# Designing an antibody Fv against a DUF7718 domain-containing protein

The starting design was an antibody Fv, made of heavy-chain (HC) and light-chain (LC) variable domains, set against strands and helices of a DUF7718 domain-containing protein from a Chloroflexota bacterium. All structures and binding outcomes here were computed, and none was checked by experiment.

Target: MRHVEFRRLLEDNIALRVEFDSERGRIIHFVAQLECQFDDDETWIAVVRYDTAHGYAHRDTMHPHQREEKTRMTMQDYNEAFTMAVNDIVGRRREYYRRYETWLKK

Starting design: VH: EVQLQQSGADLVKPGASVKLSCTASGFTDNDYFMHWVKQRPEQGLEWIGRIYIGSGRTKYDPKFQGKATITTDTSSNTAYLQLSSLTSEDTAVYYCASLGELPAPGFAYWGQGTSVTVSS VL: DIQMTQSPASLSASVGETVTITCRASGNIINNLAWYQQKQGKSPQLLVYSTDNLADGVPSRFSGSGSGTQYSLKINSLQPEDFGSYYCQHGDIQRYTFGGGTKLEIK

Computed backbone of the complex, before any changes:
């Protein structure tokens, strides 16, 4: 079993965190998470997380004042789900940033 | 493909300033970082800092705060490293570097290096 | 503030030998380690990221390993083009720290 884990900056206040376990090129578990810094706070806050907790791929939408919202992904293949998760985070990072920022202000 | 081209070697006097350039090609937009790395003769590598090209925002290693200033000119795809109040400790090769293809980390692209010599 | 201690500082080996270079962190760096090769007069080149992932185009005779505070780069069956300097690097997206380097010379 192979384990991969890293973080990478997408912008000066937006980062991608990746973790996955794989066997023979197949992903068994993964996390792909968007992390952001807001205003002058140097704390990194999870904003969106894709993971395979509970035995299926899903997206958690984080909220500063409410419970997270879970959305099940439609694909069953974890390699495909992971690729889609990373592409979504990278492509929509600014949308997710602005949405969370709005929620912080109530 | 990404390529980073740096300015030529400089010979400078103590107390002066120098401004090095790094011109990028192969990026499709301003959504990338440029990093600067110092290598003194027969010594290792030291990270100086970075700039996000899309915003011009910078971050520095504390050791280079006040010594180094990183800027960008997005119209020419060029990042700059200015070194002030030069001493013999600033004699080094300076590299620009950038991250590789998403999502993997690591400095995949490097300029050829610019030699700065501070005469005593 | 994480410091990286790389050993050995220099190493002599023959073509065909297997060598191991080590990198020790002053604190736990959770697999967040890269390796670079620098041939004399050239820019560094990324070999390994996230402890054990080979960069594109890097031969399979290179391998990385480690966890916690102890990390290694192994080069199996050395080739003439493998001689040069090697650096480990820790990066916590906010700051980057390189090891002191290992000069690998032909015996």
């Amino acid at each position: 079993m192979r384990h991969v884990e890293f973080r990478r900056l997408l912008e000066d206040n937006i980062a991608l965190r990746v973790e996955f376990d794989s066997e023979r090129g197949r992903i068994i578990h993964f996390v792909a998470q968007l992390e952001c810094q807001f205003d002058d706070d140097e704390t990194w806050i999870a904003v969106v997380r894709y993971d395979t907790a509970h035995g299926y791929a899903h997206r958690d939408t984080m909220h500063p004042h409410q419970r997270e919202e879970k959305t099940r992904m439609t694909m069953q293949d974890y390699n495909e789900a992971f690729t889609m998760a990373v592409n979504d985070i990278v492509g929509r990072r600014r949308e997710y940033y602005r949405r969370y920022e709005t929620w912080l202000k109530k | 493909e990404v390529q980073l081209q740096q300015s030529g070697a400089d010979l400078v006097k103590p107390g002066a300033s120098v401004k090095l350039s790094c011109t990028a090609s192969g990026f499709t937009d301003n959504d990338y970082f440029m990093h600067w790395v110092k290598q003194r003769p027969e010594q290792g590598l030291e990270w100086i800092g970075r700039i996000y090209i899309g915003s011009g925002r910078t971050k520095y290693d504390p050791k280079f705060q006040g010594k180094a200033t990183i800027t960008t000119d997005t119209s020419s795809n060029t990042a700059y490293l200015q070194l002030s109040s030069l001493t013999s400790e600033d004699t080094a090769v300076y590299y620009c570097a950038s991250l590789g293809e998403l999502p993997a980390p690591g400095f995949a692209y490097w300029g050829q290096g610019t030699s700065v010599t501070v005469s005593s | 503030d994480i410091q990286m201690t790389q050993s050995p500082a220099s190493l002599s080996a023959s073509v065909g030998e297997t060598v191991t270079i080590t990198c020790r962190a002053s604190g736990n760096i959770i697999n967040n380690l890269a390796w670079y090769q620098q041939k004399q007069g050239k820019s560094p080149q990324l070999l390994v990221y996230s402890t054990d992932n080979l960069a594109d185009g890097v031969p399979s005779r290179f391998s990385g390993s480690g966890s916690g505070t102890q990390y290694s780069l192994k080069i199996n069956s050395l080739q003439p083009e493998d001689f040069g300097s090697y650096y480990c690097q820790h990066g916590d997206i906010q700051r980057y720290t390189f090891g002191g380097g290992t000069k690998l010379e032909i015996k």

Numbering runs sequentially along each chain, and binder residues are marked HC or LC.

CDR-H3 lay along target Arg8, forming backbone hydrogen bonds with it and reaching target Phe6, Val86 and Val90. HC Phe33 covered the target from Leu9 to Asp12. Salt bridges joined HC Asp31 to target Arg93 and Arg94, and HC Arg57 to target Asp12. LC Ile93 rested against target Arg7, Arg8, Leu9 and Trp44. Each mutant was built from the running best, initially this design, and compared with it.

## HC p.Arg50Ser and HC p.Ala104Leu

HC Arg50 leaned on target Leu9, and HC Ala104 shared a backbone hydrogen bond with target Arg8. With both substitutions engineered in, the target was predicted to find the binder a far looser partner.

The mutant could not be placed reliably, so its contacts were unknown. Lost packing or a crowded loop could have been responsible, and the pair was discarded.

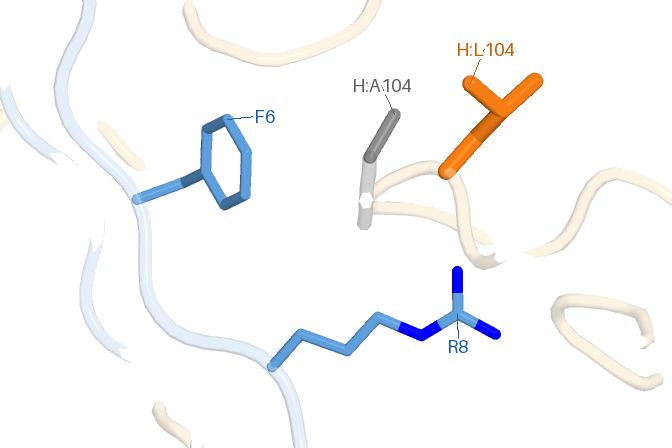
HC p.Ala104Leu is laid onto the earlier pose near target Phe6 and Arg8, with the old side chain gray, the new one orange and target residues blue. Each close-up shows one of several predicted models, with close polar atoms joined by dashes; the text counts only contacts that most of the models share.

## HC p.Ala104Val

This substitution put a branched side chain on HC Ala104, the backbone partner of target Arg8. Introducing it was predicted to leave binding about the same, and it was not kept.

The hydrogen bond survived, as a main-chain interaction often can. Elsewhere, HC Pro103 lost contact with target Val86, and LC Gln94 with target Trp44, at no evident cost.

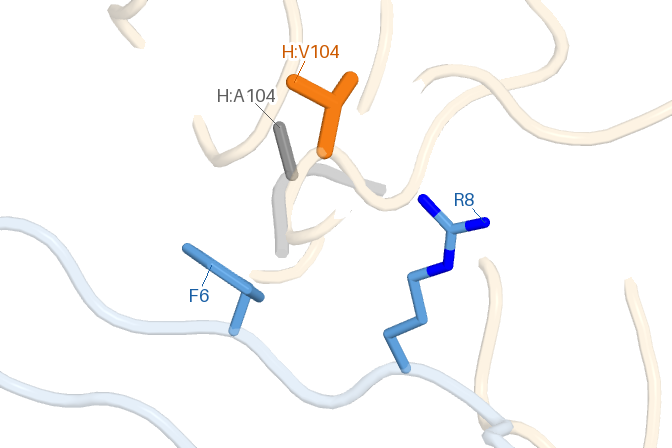
HC p.Ala104Val is shown with target Phe6 and Arg8.

## LC p.Gln94Thr

LC Gln94, in CDR-L3, lay against target Trp44. When threonine was modeled there, the complex was essentially unaffected, and the starting design stayed.

The shorter side chain only grazed the tryptophan, suggesting that the original contact had contributed little.

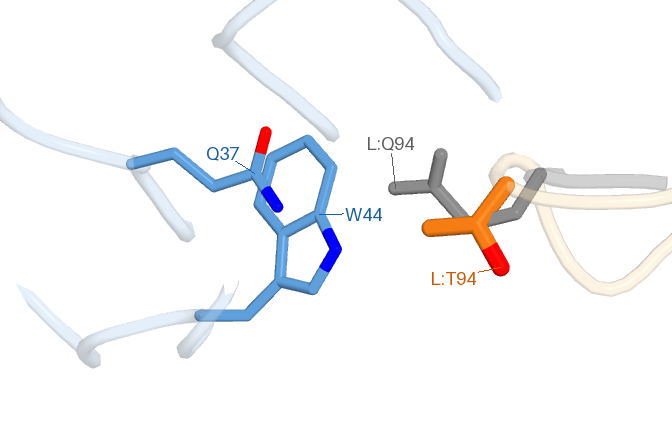
LC p.Gln94Thr is shown with target Gln37 and Trp44.

## HC p.Pro103Phe

HC Pro103, in CDR-H3, touched target Phe6 and Val86. With phenylalanine engineered in, the target was predicted to find the binder a tighter partner, and this mutant became the running best.

The ring kept those contacts and added target Val18 and Phe82, while HC Leu102 shifted from target Val90 to Leu16. Hydrogen bonds from HC Tyr52 to target Arg94 and from HC Ala104 to target Arg8 disappeared. Better filling of the hydrophobic space between strand and helix probably outweighed those losses.

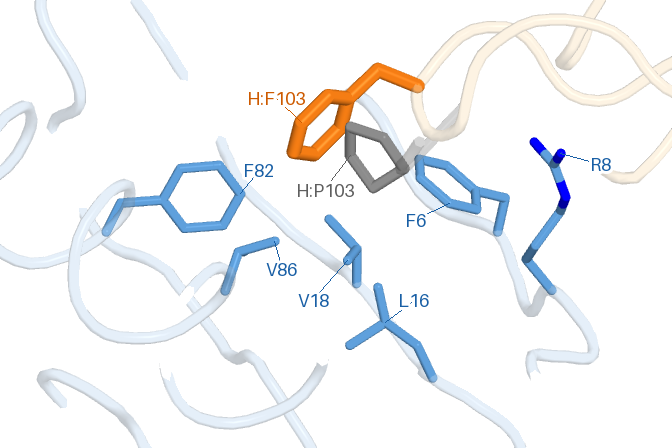
HC p.Pro103Phe is shown with target Phe6, Leu16, Val18, Phe82 and Val86.

## HC p.Phe33Leu and HC p.Arg57Met

HC Phe33 contacted target Leu9, Glu11 and Asp12, and HC Arg57 formed a salt bridge with that aspartate. Introducing both substitutions sharply lowered predicted binding, so neither was kept.

No dependable model of the complex emerged. Removing a flat ring and a positive charge together may have undone the hold around target Asp12, but their shares could not be separated.

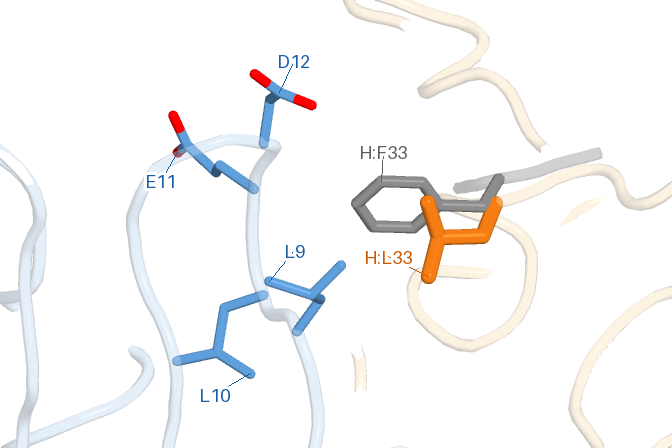
HC p.Phe33Leu is laid onto the earlier pose beside target Leu9, Leu10, Glu11 and Asp12.

## LC p.Asn31Phe and LC p.Tyr49His

LC Asn31, in CDR-L1, brushed target His3, and the framework residue LC Tyr49 brushed target Arg2. When the pair was modeled, the complex was about as stable as before, and the running best stood.

LC Phe31 spread over target Glu5, Phe6, Arg7 and Arg17, while LC His49 made no lasting contact. LC Asn32 gained a hydrogen bond to the backbone of target Arg7. The added contacts brought no net benefit, for reasons the structure did not reveal.

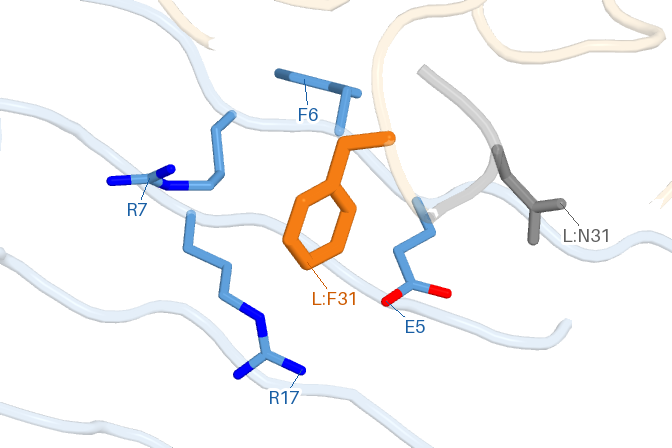
LC p.Asn31Phe is shown with target Glu5, Phe6, Arg7 and Arg17, the old binder laid onto the new pose.

## HC p.Pro105Gln

HC Pro105, in CDR-H3, sat against target Phe6. With glutamine engineered in, the target was expected to find the binder a tighter partner. The substitution joined HC p.Pro103Phe in the running best.

Glutamine touched the same residue, and HC Phe103 lost target Val18, so contacts did not explain the gain. Proline restricts backbone geometry, and replacing it may have let the loop settle more comfortably.

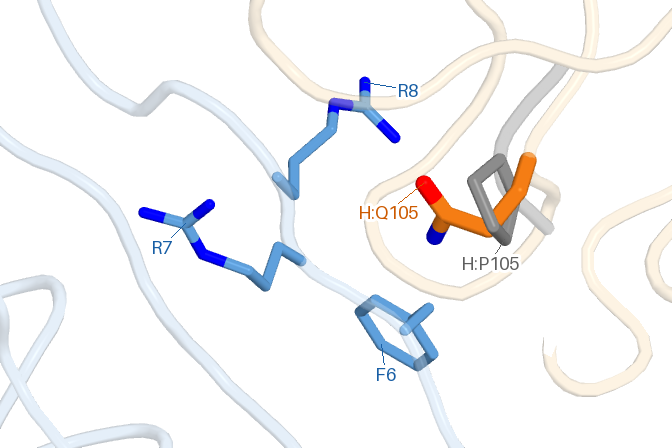
HC p.Pro105Gln is shown with target Phe6, Arg7 and Arg8.

## HC p.Tyr52Lys

HC Tyr52, in CDR-H2, rested on target Glu11 and Asp12. Introducing lysine lowered predicted binding, and the mutant was dropped.

Lysine formed a salt bridge with target Glu11 and a hydrogen bond to the backbone of target Leu10, but came near the positive target Arg94. Target Asp12 gained a salt bridge with HC Arg50 while losing HC Phe33 and HC Ser55. Loss of the ring, perhaps with some repulsion, apparently cost more than the new polar contacts returned.

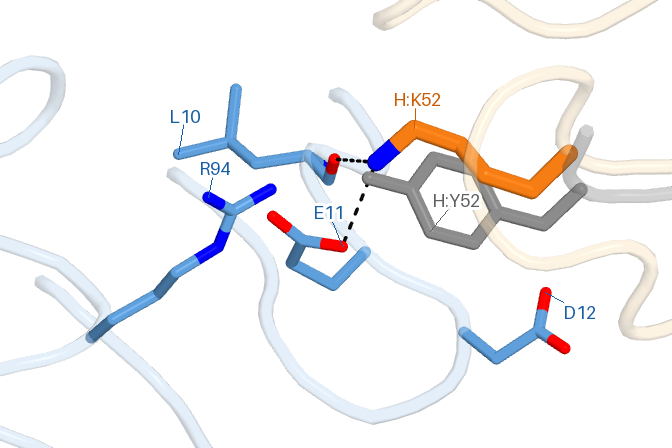
HC p.Tyr52Lys is shown with target Leu10, Glu11, Asp12 and Arg94.

## LC p.Asn31Thr

LC Asn31 had only a glancing contact with target His3. When threonine was modeled, the complex was largely unaffected, and the substitution was not retained.

Threonine formed a hydrogen bond to the backbone of target Glu5. Such a bond may gain little when it merely replaces one to water.

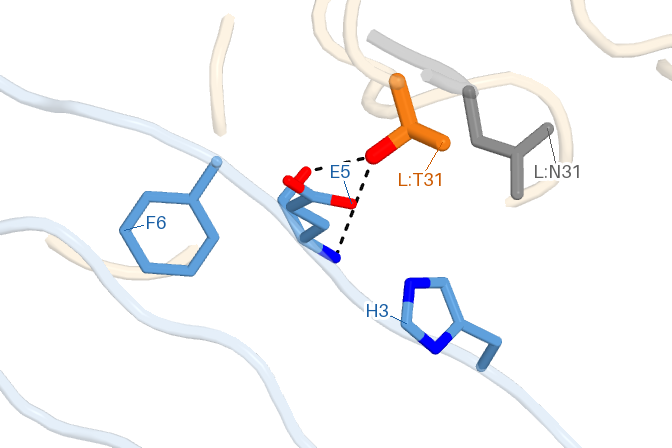
LC p.Asn31Thr is shown with target His3, Glu5 and Phe6.

## HC p.Asp31Gln and HC p.Phe103Ile

HC Asp31, in CDR-H1, paired with target Arg93 while lying near the like-charged target Glu11. HC Phe103 nestled against target Phe6, Phe82 and Val86. With both substitutions engineered in, the target was predicted to find the binder a much looser partner, and the pair was rejected.

HC Gln31 offered a hydrogen bond to target Arg94 in place of the salt bridge, and HC Ile103 reached only target Phe6. Both changes plausibly weakened the hold on the target's helical surface, though neither was tested alone.

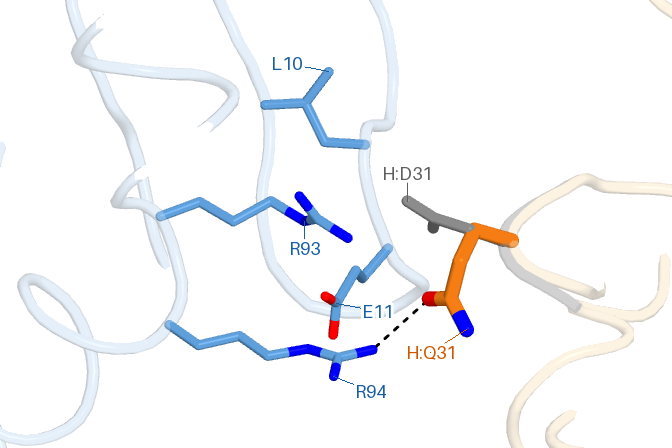
HC p.Asp31Gln is shown with target Leu10, Glu11, Arg93 and Arg94.

## HC p.Tyr52Phe

This substitution removed the hydroxyl from HC Tyr52, which contacted target Glu11 and Asp12. Introducing it left predicted binding intact, and the running best did not change.

The ring stayed on target Glu11, and HC Asp31 regained its salt bridge with target Arg94. Set beside the lysine mutant, this suggested that the ring mattered more than the hydroxyl.

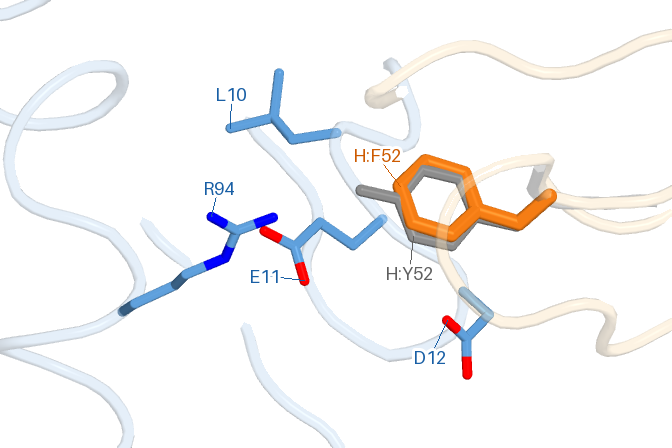
HC p.Tyr52Phe is shown with target Leu10, Glu11, Asp12 and Arg94.

## HC p.Leu99Trp

HC Leu99, at the start of CDR-H3, lay against target Arg8. When tryptophan was modeled, the complex was destabilized, so leucine stayed.

Tryptophan touched the same arginine and nothing new. The contacts gave no clear cause, although the bulky ring may have crowded the base of the loop.

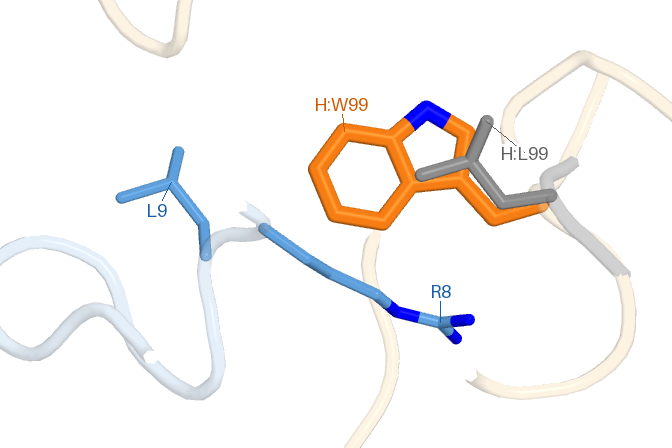
HC p.Leu99Trp is shown with target Arg8 and Leu9.

## HC p.Ile53Met

HC Ile53, in CDR-H2, had no persistent contact with the target. With methionine engineered in, the target was predicted to find the binder an essentially unchanged partner, and isoleucine was retained.

Methionine did not engage the target either, which probably explained the indifference.

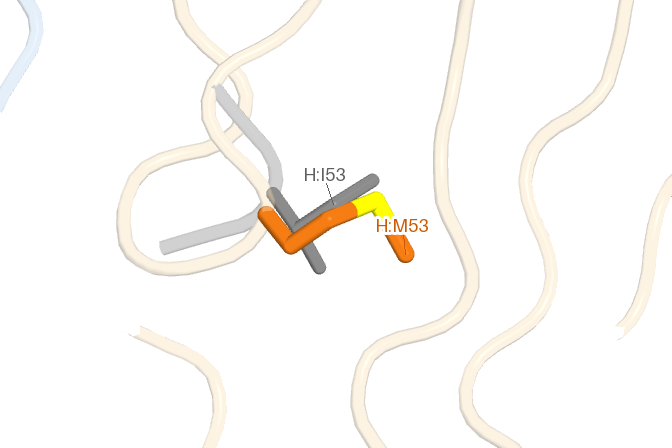
HC p.Ile53Met is shown with no target residue close enough to be drawn.

## HC p.Tyr52Phe and HC p.Ala104Val

HC Tyr52 lay over target Glu11 and Asp12, while HC Ala104 by now only skimmed target Arg8. Introducing the two substitutions together raised predicted binding, and both entered the running best.

HC Phe52 held target Glu11, HC Val104 restored the backbone hydrogen bond to target Arg8, and HC Asp31 again paired with target Arg94. HC Leu102 lost its packing against target Arg8.

Each substitution had been neutral alone, but valine had been tried while both neighboring prolines were present. It may have seated the remodeled loop better, although whether the gain also required HC Phe52 remained open.

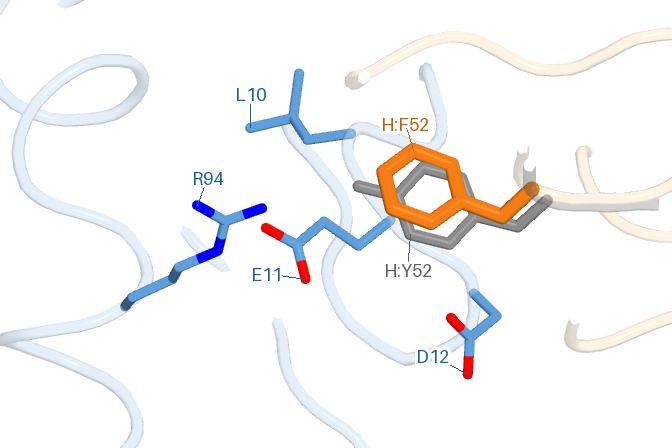
HC p.Tyr52Phe is shown in the double mutant with target Leu10, Glu11, Asp12 and Arg94.

## LC p.Ile30Gly and LC p.Asn31Thr

LC Ile30 leaned on target Glu5, and LC Asn31 lightly touched target His3 and Glu5. When both substitutions were modeled, the complex was little affected, and neither was carried forward.

Glycine gave up its position's contact, while threonine met target His3 and bonded to the backbone of target Glu5. HC Phe52 also picked up target Asp12. Either these changes offset one another, or this part of CDR-L1 contributed little.

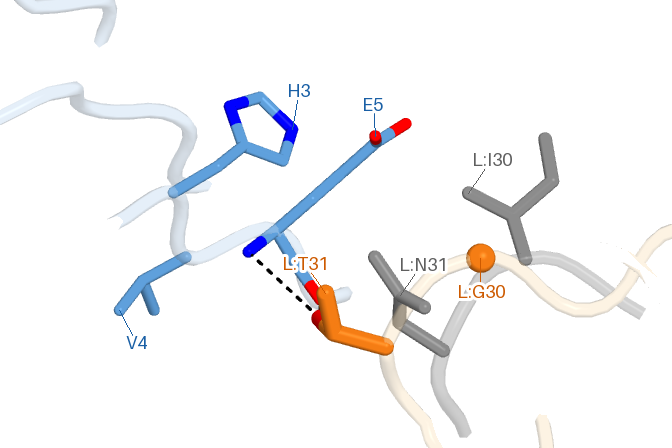
LC p.Ile30Gly and LC p.Asn31Thr are shown with target His3, Val4 and Glu5.

## LC p.Asp52Glu

LC Asp52, in CDR-L2, was just within reach of target Arg2. With glutamate engineered in, the target was expected to find the binder much the same partner, and the running best stood.

The longer acid found no stable contact, so a nearby opposite charge was apparently not enough to produce a salt bridge.

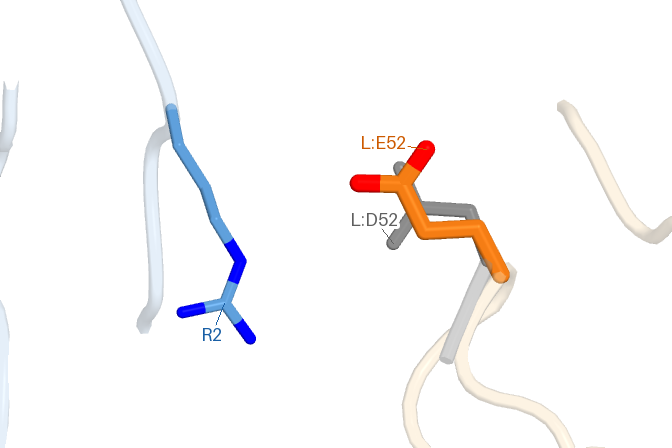
LC p.Asp52Glu is shown with target Arg2.

## HC p.Ser55Lys

HC Ser55, in CDR-H2, made a hydrogen bond to target Asp12. Introducing lysine left predicted binding about where it was, and serine stayed.

Lysine paired with target Glu11 but approached the like-charged target Arg94, and HC Arg50 replaced HC Arg57 in the salt bridge with target Asp12. The charges seemed to have traded partners without net gain.

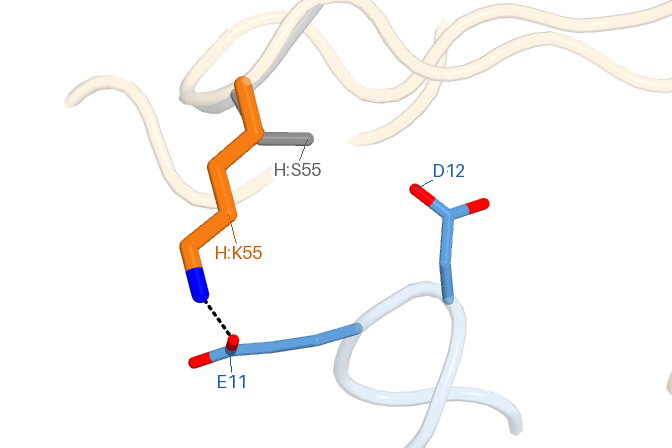
HC p.Ser55Lys is shown with target Glu11 and Asp12.

## HC p.Phe33Ile

HC Phe33, in CDR-H1, spanned target Leu9, Glu11 and Asp12. When isoleucine was modeled, the complex was destabilized, and the mutant was set aside.

Isoleucine scarcely reached target Leu9. HC Asp31 lost its salt bridge with target Arg93, and target Asp12 lost its bonds to HC Ser55 and HC Arg57. New contacts from HC Arg50 to target Asp12 and from HC Phe52 to target Leu9 and Leu10 did not compensate. The original ring probably both supplied packing and kept the surrounding polar groups aligned.

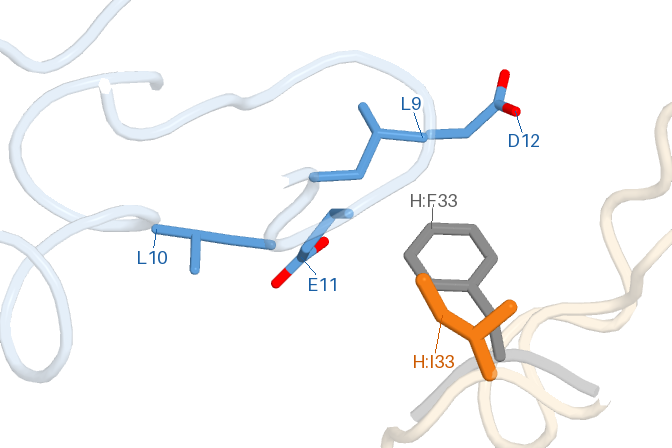
HC p.Phe33Ile is shown with target Leu9, Leu10, Glu11 and Asp12.

## The final design and the target's preferences

The overall best design carried HC p.Tyr52Phe, p.Pro103Phe, p.Ala104Val and p.Pro105Gln, with the LC unchanged. Its interface was modeled with confidence, and its predicted binding was far better than that of the start.

Final design: VH: EVQLQQSGADLVKPGASVKLSCTASGFTDNDYFMHWVKQRPEQGLEWIGRIFIGSGRTKYDPKFQGKATITTDTSSNTAYLQLSSLTSEDTAVYYCASLGELFVQGFAYWGQGTSVTVSS VL: DIQMTQSPASLSASVGETVTITCRASGNIINNLAWYQQKQGKSPQLLVYSTDNLADGVPSRFSGSGSGTQYSLKINSLQPEDFGSYYCQHGDIQRYTFGGGTKLEIK

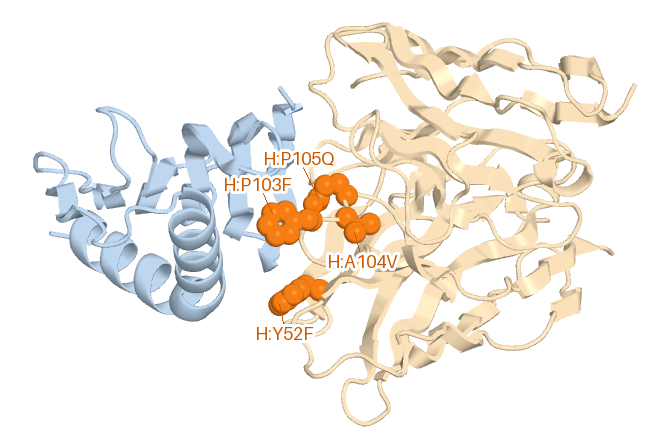
The whole final complex is shown with the target pale blue, the binder pale orange and the side chains that differ from the start as orange spheres.

The predictions favored an interface carried mainly by the HC. In CDR-H3, they favored a large aromatic at HC 103 against target Phe6, Phe82 and Val86, glutamine over proline at HC 105, and leucine over tryptophan at HC 99. Backbone hydrogen bonds tied this loop to target Arg8, and valine at HC 104 helped in the remodeled loop alongside HC Phe52.

Over target Leu9 to Asp12, the predictions favored aromatic rings at HC 33 and HC 52. The best design also kept an acid at HC 31 facing target Arg93 and Arg94, and arginines at HC 50 and HC 57 by target Leu9 and Asp12, although these were only ever replaced in double mutants. LC Ile93 kept its broad contact but was never varied, and the LC substitutions tried brought no predicted gain. The changes to avoid were trading the interface rings for aliphatic or charged side chains and adding bulk at HC 99.